# Designing a minibinder against a rhamnose utilization regulator

The starting design was a 75-residue minibinder that laid its sheet and helix against the transcriptional regulator of rhamnose utilization from Algibacter lectus. All structures and binding outcomes described here were computed, not measured.

Target sequence: MLIDWNVHAKKNNNFVFQDFGKSFYTTLKEATPAFQKYKKIILVYPVFTHHPIETVKYFKSYCKEAGFNFDIITNPKEFIIKKNEAYISVSDRVLGFFLEQCRSNNYEPGTDVGFLSYNETPMKQFIYKGISVISTDFKVLGAKAASFVSEEARIQEYIPTKLILRDSL

Starting binder: MIRIYILRKGDRYIEIIVDSDPDDPDNEALVTVIDLKTGKSVSFKIPDKNLEQFMAGAYDLGFELIFSVTIKVNN

Here is the predicted structure of the unmutated complex.
């Protein structure tokens, strides 16, 4: 079941959507100072993810415009961290693998390697010294969804992503 | 396993269905917002891990949890 994350034509056209494109790109630009200390930025986009493929397009565009070396990993078995690299992941399984490898290699997140997780959860602020996130505000999404069906006019509303920097980046 | 939540305010409902492995951090919830007066509905997915945050937003708008069930699927 694929959802059209950025187009509303298939149903009632009154949607409140996550912005996986332009807001994601803008938020990556906000993170540029934090990326500067790393040699390479790697998007971990596992084949099992339901995260929209447009994320890959905007990530590539960002890295090219900002002048960063980059790569994309789609096979989780190929995810091996390297010192002085930063990782952006759409999967919390990958966060687990990242932290395990940090422990095994005695790497400090935010210093030796970087991690930026897609989507906030309450636990991420407490994991290690805090996991940096790029996230939709799901409480706002819930409130907007709760109010949404009272309108007669077709309304498209995208909830922007935001950057929350913590010690992992 | 299937988890179902129903939130309600007047004639408006939010149905949430999670058909998931409880140990999988990447599970998704299917959310359907329904207005019985107009017959309109909309559906979308959110990460299961963000469901509590989503529901908190709906609670702020006066929705109440009226039904919650966990269904174990027998093979």

The binder's strands and helix covered a target helix running from Phe138 through Val149, mostly with nonpolar side chains. To one side, a binder loop carrying Asp24, Pro25 and Asp26 met the target's Ser91, Asp92 and Arg93. Each design was made from the running best and compared with it.

## The edges of the interface

The first edit, Ser41His, replaced a residue on the binder's fourth strand that had no stable contact with the target. It was predicted to be neutral, and the starting design remained the running best. The histidine found no lasting partner either, which probably explains the indifference.

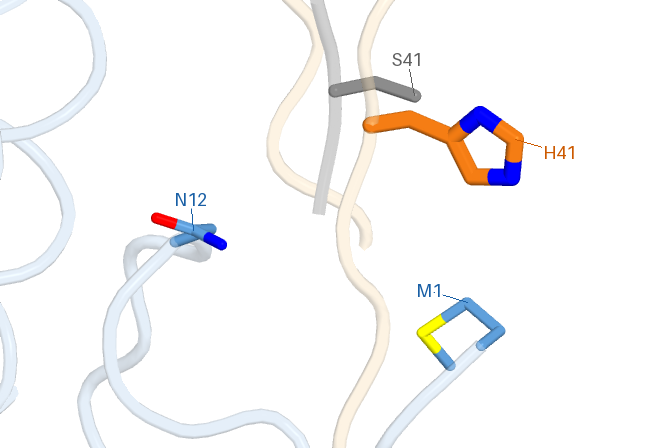
Ser41His with target Met1 and Asn12, showing the old side chain in gray, the new one in orange and target residues in blue. These views use one predicted model apiece and draw its polar contacts as dashes; the discussion ignores those that don't recur across predictions.

Asn50His changed a residue in the binder's helix that hydrogen bonded to the backbone of target Glu120 and rested against Phe138. This design underperformed badly in silico and was dropped. It yielded no reliable binding pose, so its contacts could not be read. Possibly the bulkier ring could not fit where the small amide had reached the backbone.

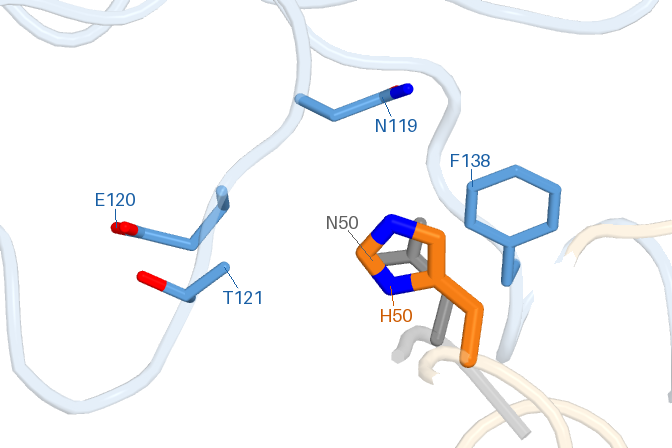
Asn50His with target Asn119, Glu120, Thr121 and Phe138.

On the binder's third strand, Glu28Ile replaced a glutamate that lay against target His50. The edit was expected to enhance affinity, and the design became the running best. Ile28 kept His50 and also reached target Trp5. Binder Lys45 and Pro47 now touched Trp5 too, with Lys45 forming a backbone-to-backbone hydrogen bond to it. A branched hydrocarbon probably suited these aromatic rings better than a carboxylate, which is costly to shield from water.

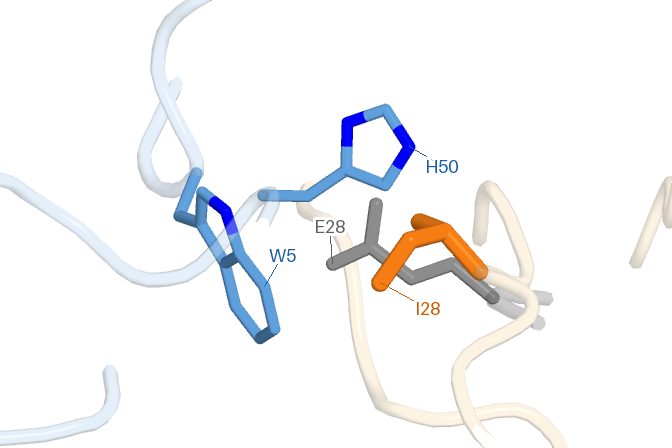
Glu28Ile with target Trp5 and His50.

## The central strand and the acidic loop

Phe44Leu shrank a side chain on the fourth strand that touched target Phe17 and Ala145. The prediction was neutral, so the edit was not kept. Leu44 leaned on target Leu141 instead, and binder Leu61 picked up Ser147. One set of nonpolar contacts seemed to have been traded for another of similar worth.

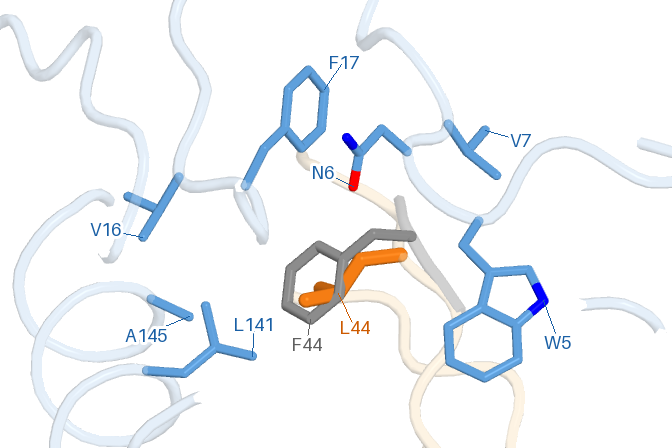
Phe44Leu with target Val16, Phe17, Leu141 and Ala145.

Next came Asp26Tyr in the binder loop. The aspartate sat against target Ser91, hydrogen bonded to it and to the Asp92 backbone, and formed a salt bridge with Arg93. The edit was predicted to be strongly deleterious and was discarded. Tyr26 lay against target Thr49 and His50, and binder Asp24 also lost its salt bridge to Arg93. The ring apparently could not replace the polar bonds that had positioned the loop.

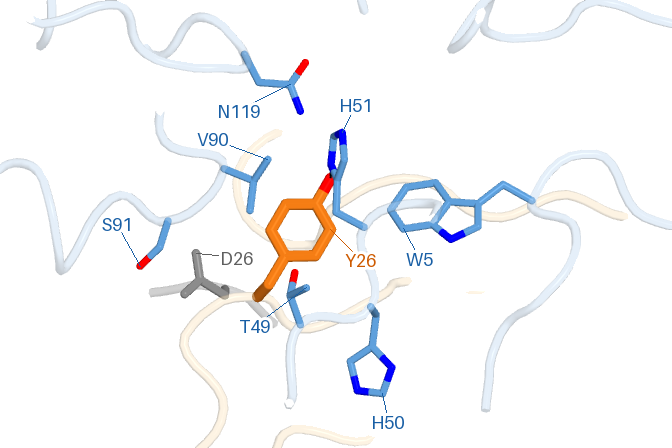
Asp26Tyr with target Thr49, His50, Val90 and Ser91.

One design combined Phe44Glu, Lys49Phe, Gln53Glu and Asp60Leu. Phe44 had touched target Phe17 and Ala145, and Gln53 had touched Phe138. Lys49 lay against Thr121 and formed a salt bridge with Asp92, while Asp60 paired with Lys139. Together the edits were expected to reduce affinity sharply, and none was kept.

The binder shifted on the target. Glu44 retained only Phe17, Phe49 and Glu53 both met Phe138, and Leu60 only grazed Lys139. Despite new contacts elsewhere, the loop lost its bonds from Asp24 to Arg93 and from Asp26 to Ser91. Placing a charge in a nonpolar patch and removing salt bridges were both plausible costs, but could not be separated.

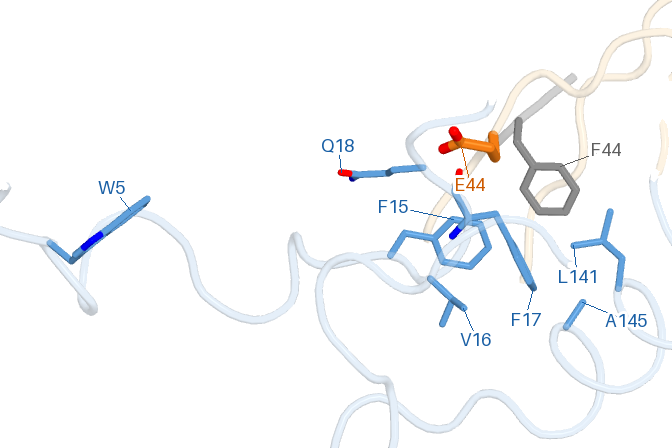
Phe44Glu with target Val16, Phe17, Leu141 and Ala145.

Pro25Ile altered the loop residue resting on target Asp92 and Arg93. It performed about as well in silico as the running best, which stayed in place. Ile25 touched the same residues, although binder Asp26 lost its bond to the Asp92 backbone and binder Ile14 lost Ala146. The proline ring did not seem essential.

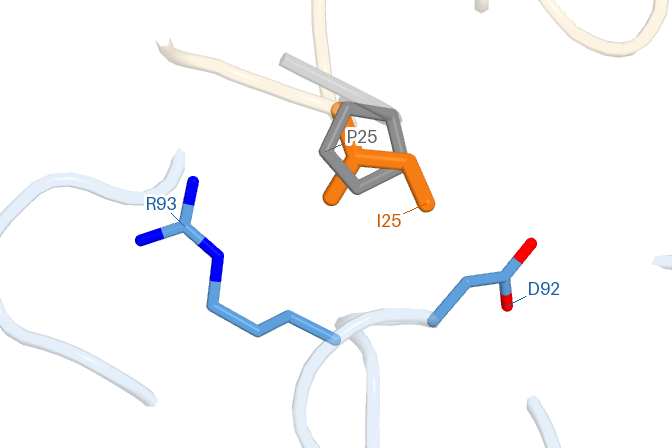
Pro25Ile with target Asp92 and Arg93.

## The helical face and its neighbors

In the binder's helix, Ala58Pro replaced an alanine that only brushed target Gly142, Ala143 and Ala146. The design outperformed the running best in silico and took its place. Pro58 settled onto Gly142 and Ala146, while binder Lys40 gained contacts with Phe148 and Val149, including a hydrogen bond to the Phe148 backbone. Binder Asp26 loosened its hold on Ser91 and Asp92, and Phe44 left Phe17. Proline usually strains a helix, but here its compact ring may have filled the shallow space over the target's small residues.

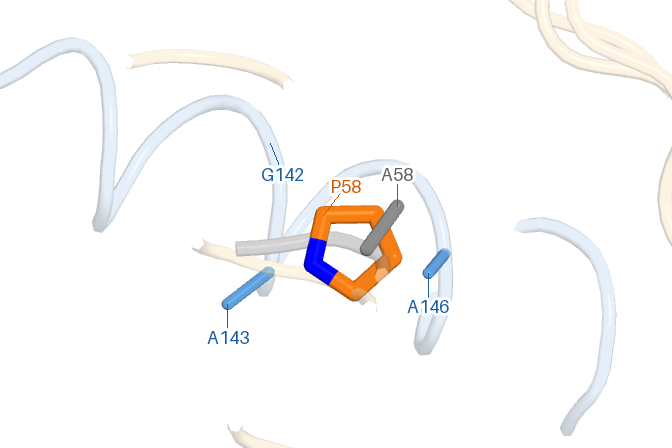
Ala58Pro with target Gly142, Ala143 and Ala146.

Asp26Arg reversed the charge of the loop aspartate, which in this running best hydrogen bonded to target Thr49 and the His50 backbone. It was predicted to be deleterious and was not kept. Arg26 lay against target Phe48 and His50 and hydrogen bonded to the latter, while binder Lys49 came close to the like-charged target Lys124. A long cation was probably a poor substitute for a short hydrogen bond acceptor near target Arg93.

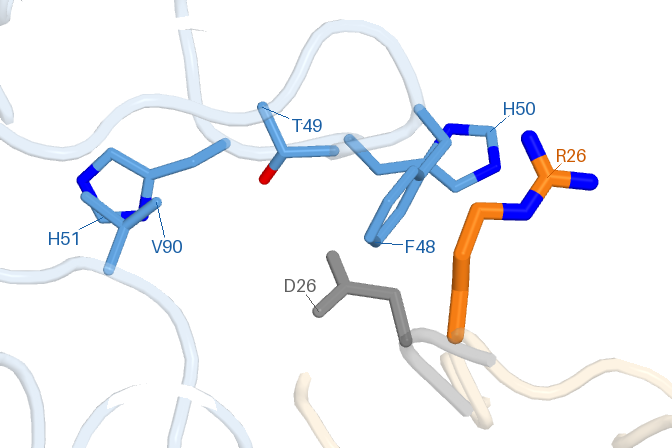
Asp26Arg with target Phe48, Thr49 and His50.

Pro25Ile, Val42Ile, Phe44Leu and Leu61Ile were then made together. Pro25 had been touching target Phe48, Val42 lay on Ala145 and Phe148, Phe44 on Val16, Leu141 and Ala145, and Leu61 on Ala143. The combination was predicted to be beneficial, and all four edits were carried forward.

Ile25 sat on Asp92 and Arg93, Ile42 on Val16, Phe148 and Val149, and Leu44 on Phe17 and Leu141, while Ile61 stayed on Ala143. Binder Asp26 regained Ser91 and the Asp92 backbone, despite approaching that residue's negative charge. The nonpolar surfaces may have fitted together better, but no single edit could be credited. Pro25Ile and Phe44Leu had each been neutral alone in an earlier background.

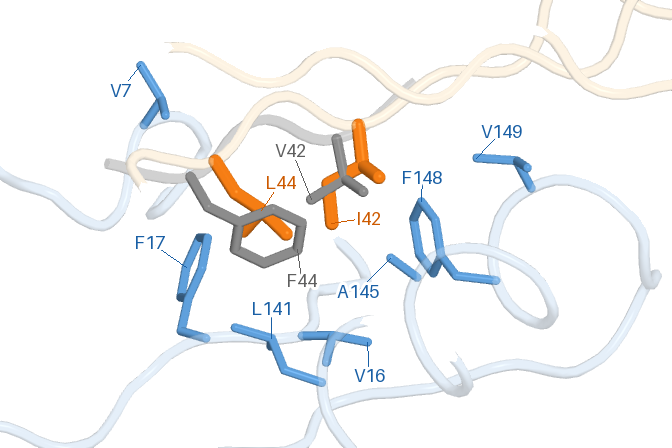
Phe44Leu and Val42Ile with target Val16, Phe17, Leu141, Ala145, Phe148 and Val149.

Ala56Ser added a hydroxyl to a helix residue that rested on target Lys139. No real change in affinity was expected, and the alanine stayed. Ser56 made only glancing contact with the lysine, suggesting that this contact contributed little.

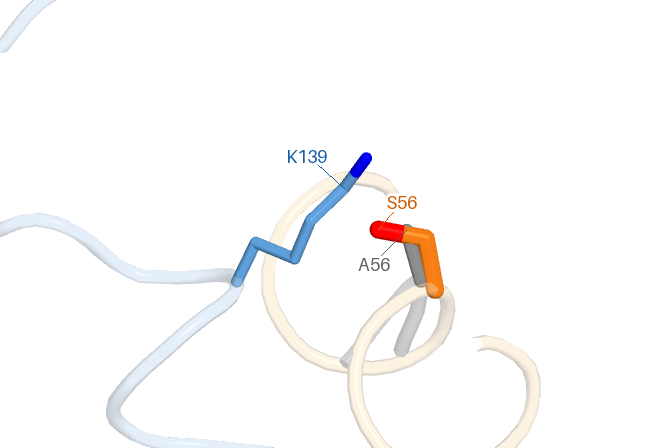
Ala56Ser with target Lys139.

## The fourth strand and the polar rim

Lys45Val changed a strand residue that lay on target Trp5 and hydrogen bonded to Gln18 through its backbone. With affinity expected to rise, this design became the running best. Val45 made the same contacts, so they did not explain the gain. Valine's preference for strands may have helped steady the backbone.

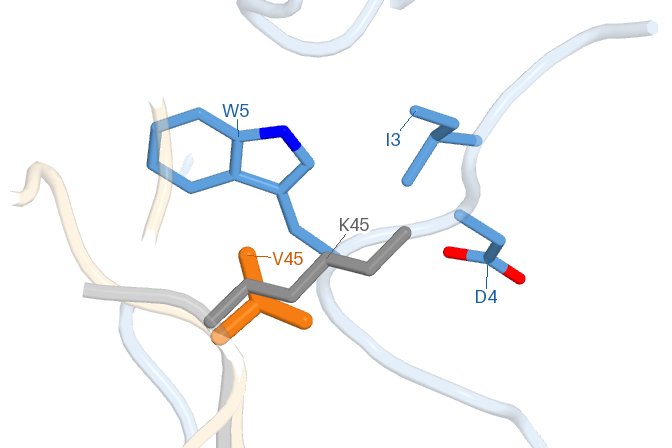
Lys45Val with target Ile3, Asp4 and Trp5.

Another design carried Val33Ser, Leu44Met, Ile46Phe and Gln53Ala. Val33 had covered target Ala145 and Val149, Leu44 touched Leu141, Ile46 touched Phe138, and Gln53 skimmed Glu120, Phe138 and Lys139. It underperformed by a wide margin in silico and was set aside.

Ser33 hydrogen bonded to the Ala145 backbone and touched Phe148. Met44 added Ala145, Phe46 added Leu141, and Ala53 remained marginal. Farther away, binder Asp26 lost contacts with Ser91, Asp92 and Arg93. Larger side chains in the center may have disturbed the loop's seating, though the individual effects were unresolved.

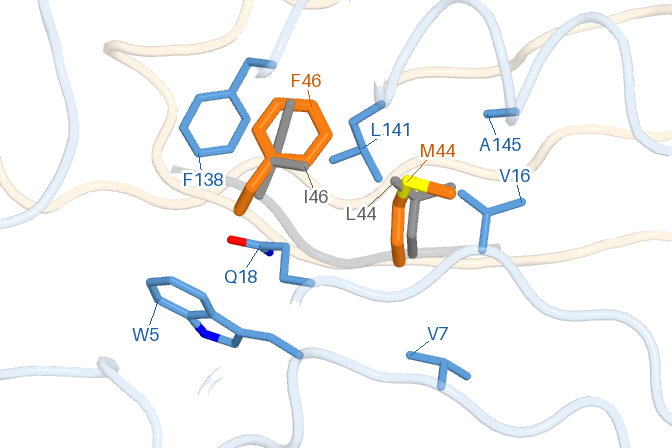
Leu44Met and Ile46Phe with target Phe138, Leu141 and Ala145.

Asp26Thr put a small, uncharged residue where the aspartate bonded to target Ser91, the backbones of Asp92 and Arg93, and the Arg93 side chain. The edit was expected to reduce affinity, so it was dropped. Thr26 touched and hydrogen bonded to target His50 instead. Binder Asp24 lost Arg93 and Ile25 lost Asp92, although Lys40 gained a bond to the Glu151 backbone. Together with the tyrosine and arginine results, this suggested that the site favored the carboxylate itself, since a small polar group was not enough.

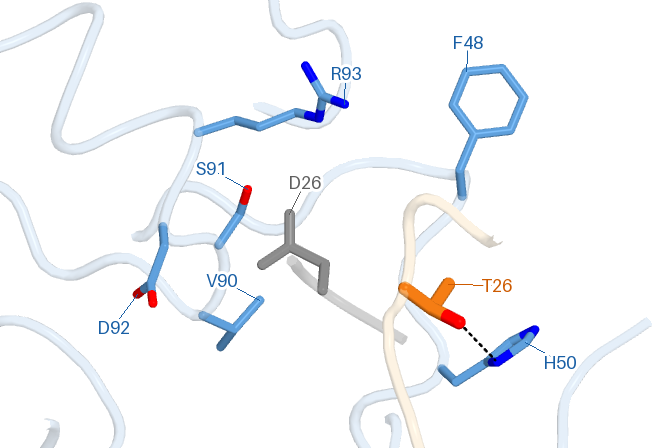
Asp26Thr with target His50, Ser91, Asp92 and Arg93.

Lys49Trp replaced the helix lysine that touched target Thr121 and formed a salt bridge with Asp92, close to target Lys124. The predicted effect was severely deleterious, and the lysine was retained. Trp49 lay on Thr121 and Pro122, while binder Asp24, Ile25 and Asp26 lost contacts with Arg93, Asp92 and Ser91, respectively. The salt bridge probably helped anchor this whole side, outweighing any repulsion from Lys124. The earlier design containing Lys49Phe was consistent with that reading.

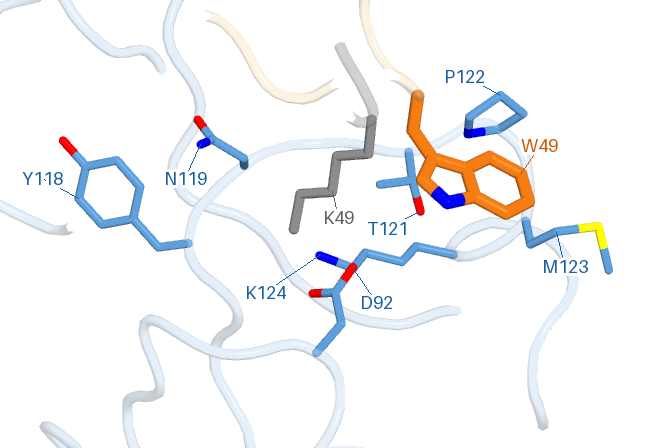
Lys49Trp with target Asp92, Thr121, Pro122 and Lys124.

Ile46Phe, Gln53Trp, Ala56Asp and Phe63Ile were tested as a group. Ile46 had rested on target Phe138, Gln53 lightly touched Glu120, Phe138 and Lys139, Ala56 met Lys139, and Phe63 covered Ala146. The design greatly underperformed in silico, leaving the running best unchanged.

Phe46 added Leu141, and Trp53 spread over Glu120, Thr121 and Pro122. Asp56 touched Lys139 without forming a salt bridge, and Ile63 hardly reached Ala146. Binder Ile42, Pro47 and Ile61 lost Ala145, Phe138 and Ser147, respectively. The added bulk may have pried the surfaces apart. Ile46Phe appeared in two unfavorable designs, but was never tested alone.

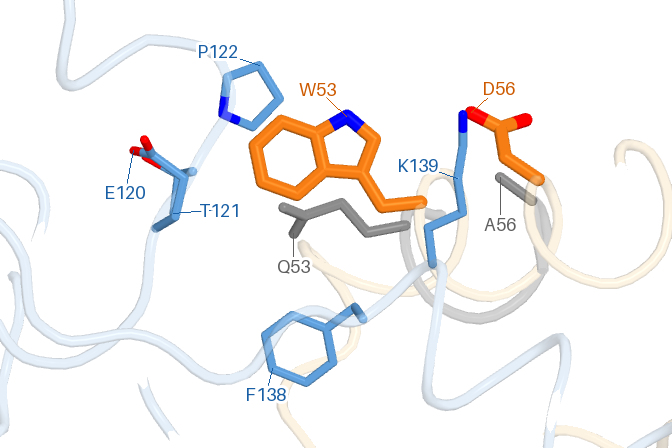
Gln53Trp and Ala56Asp with target Glu120, Thr121, Pro122, Phe138 and Lys139.

## The resulting interface

The overall best design carried Pro25Ile, Glu28Ile, Val42Ile, Phe44Leu, Lys45Val, Ala58Pro and Leu61Ile. It far outperformed the starting design in silico, with a confidently predicted interface.

Final binder: MIRIYILRKGDRYIEIIVDSDPDDIDNIALVTVIDLKTGKSISLVIPDKNLEQFMAGPYDIGFELIFSVTIKVNN

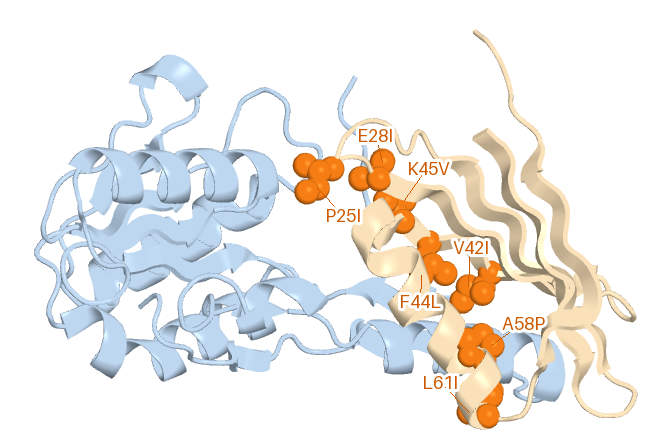
The final complex, with the target in pale blue, the binder in pale orange and side chains that differ from the start as orange spheres.

The predictions favored compact nonpolar side chains over the target helix and around Trp5. Binder Ile28 and Val45 met Trp5, and Pro58 fitted over Gly142 and Ala146. Val33, Ile42, Leu44, Ile46, Phe54, Ile61 and Phe63 covered the helix from Phe138 to Val149, although their separate contributions were mostly untested.

At the rim, the predictions favored specific polar partners: binder Asp26 for target Ser91 and Arg93, Lys49 for Asp92, and Asn50 for the Glu120 backbone. They argued against aromatic replacements at those three binder positions, and against losing the acid at position 26. Designs that put polar residues or extra bulk into the nonpolar center also fared poorly, though only in combination with other edits. Binder positions 25, 41 and 56 tolerated the single edits tried, as did position 44 when it stayed nonpolar.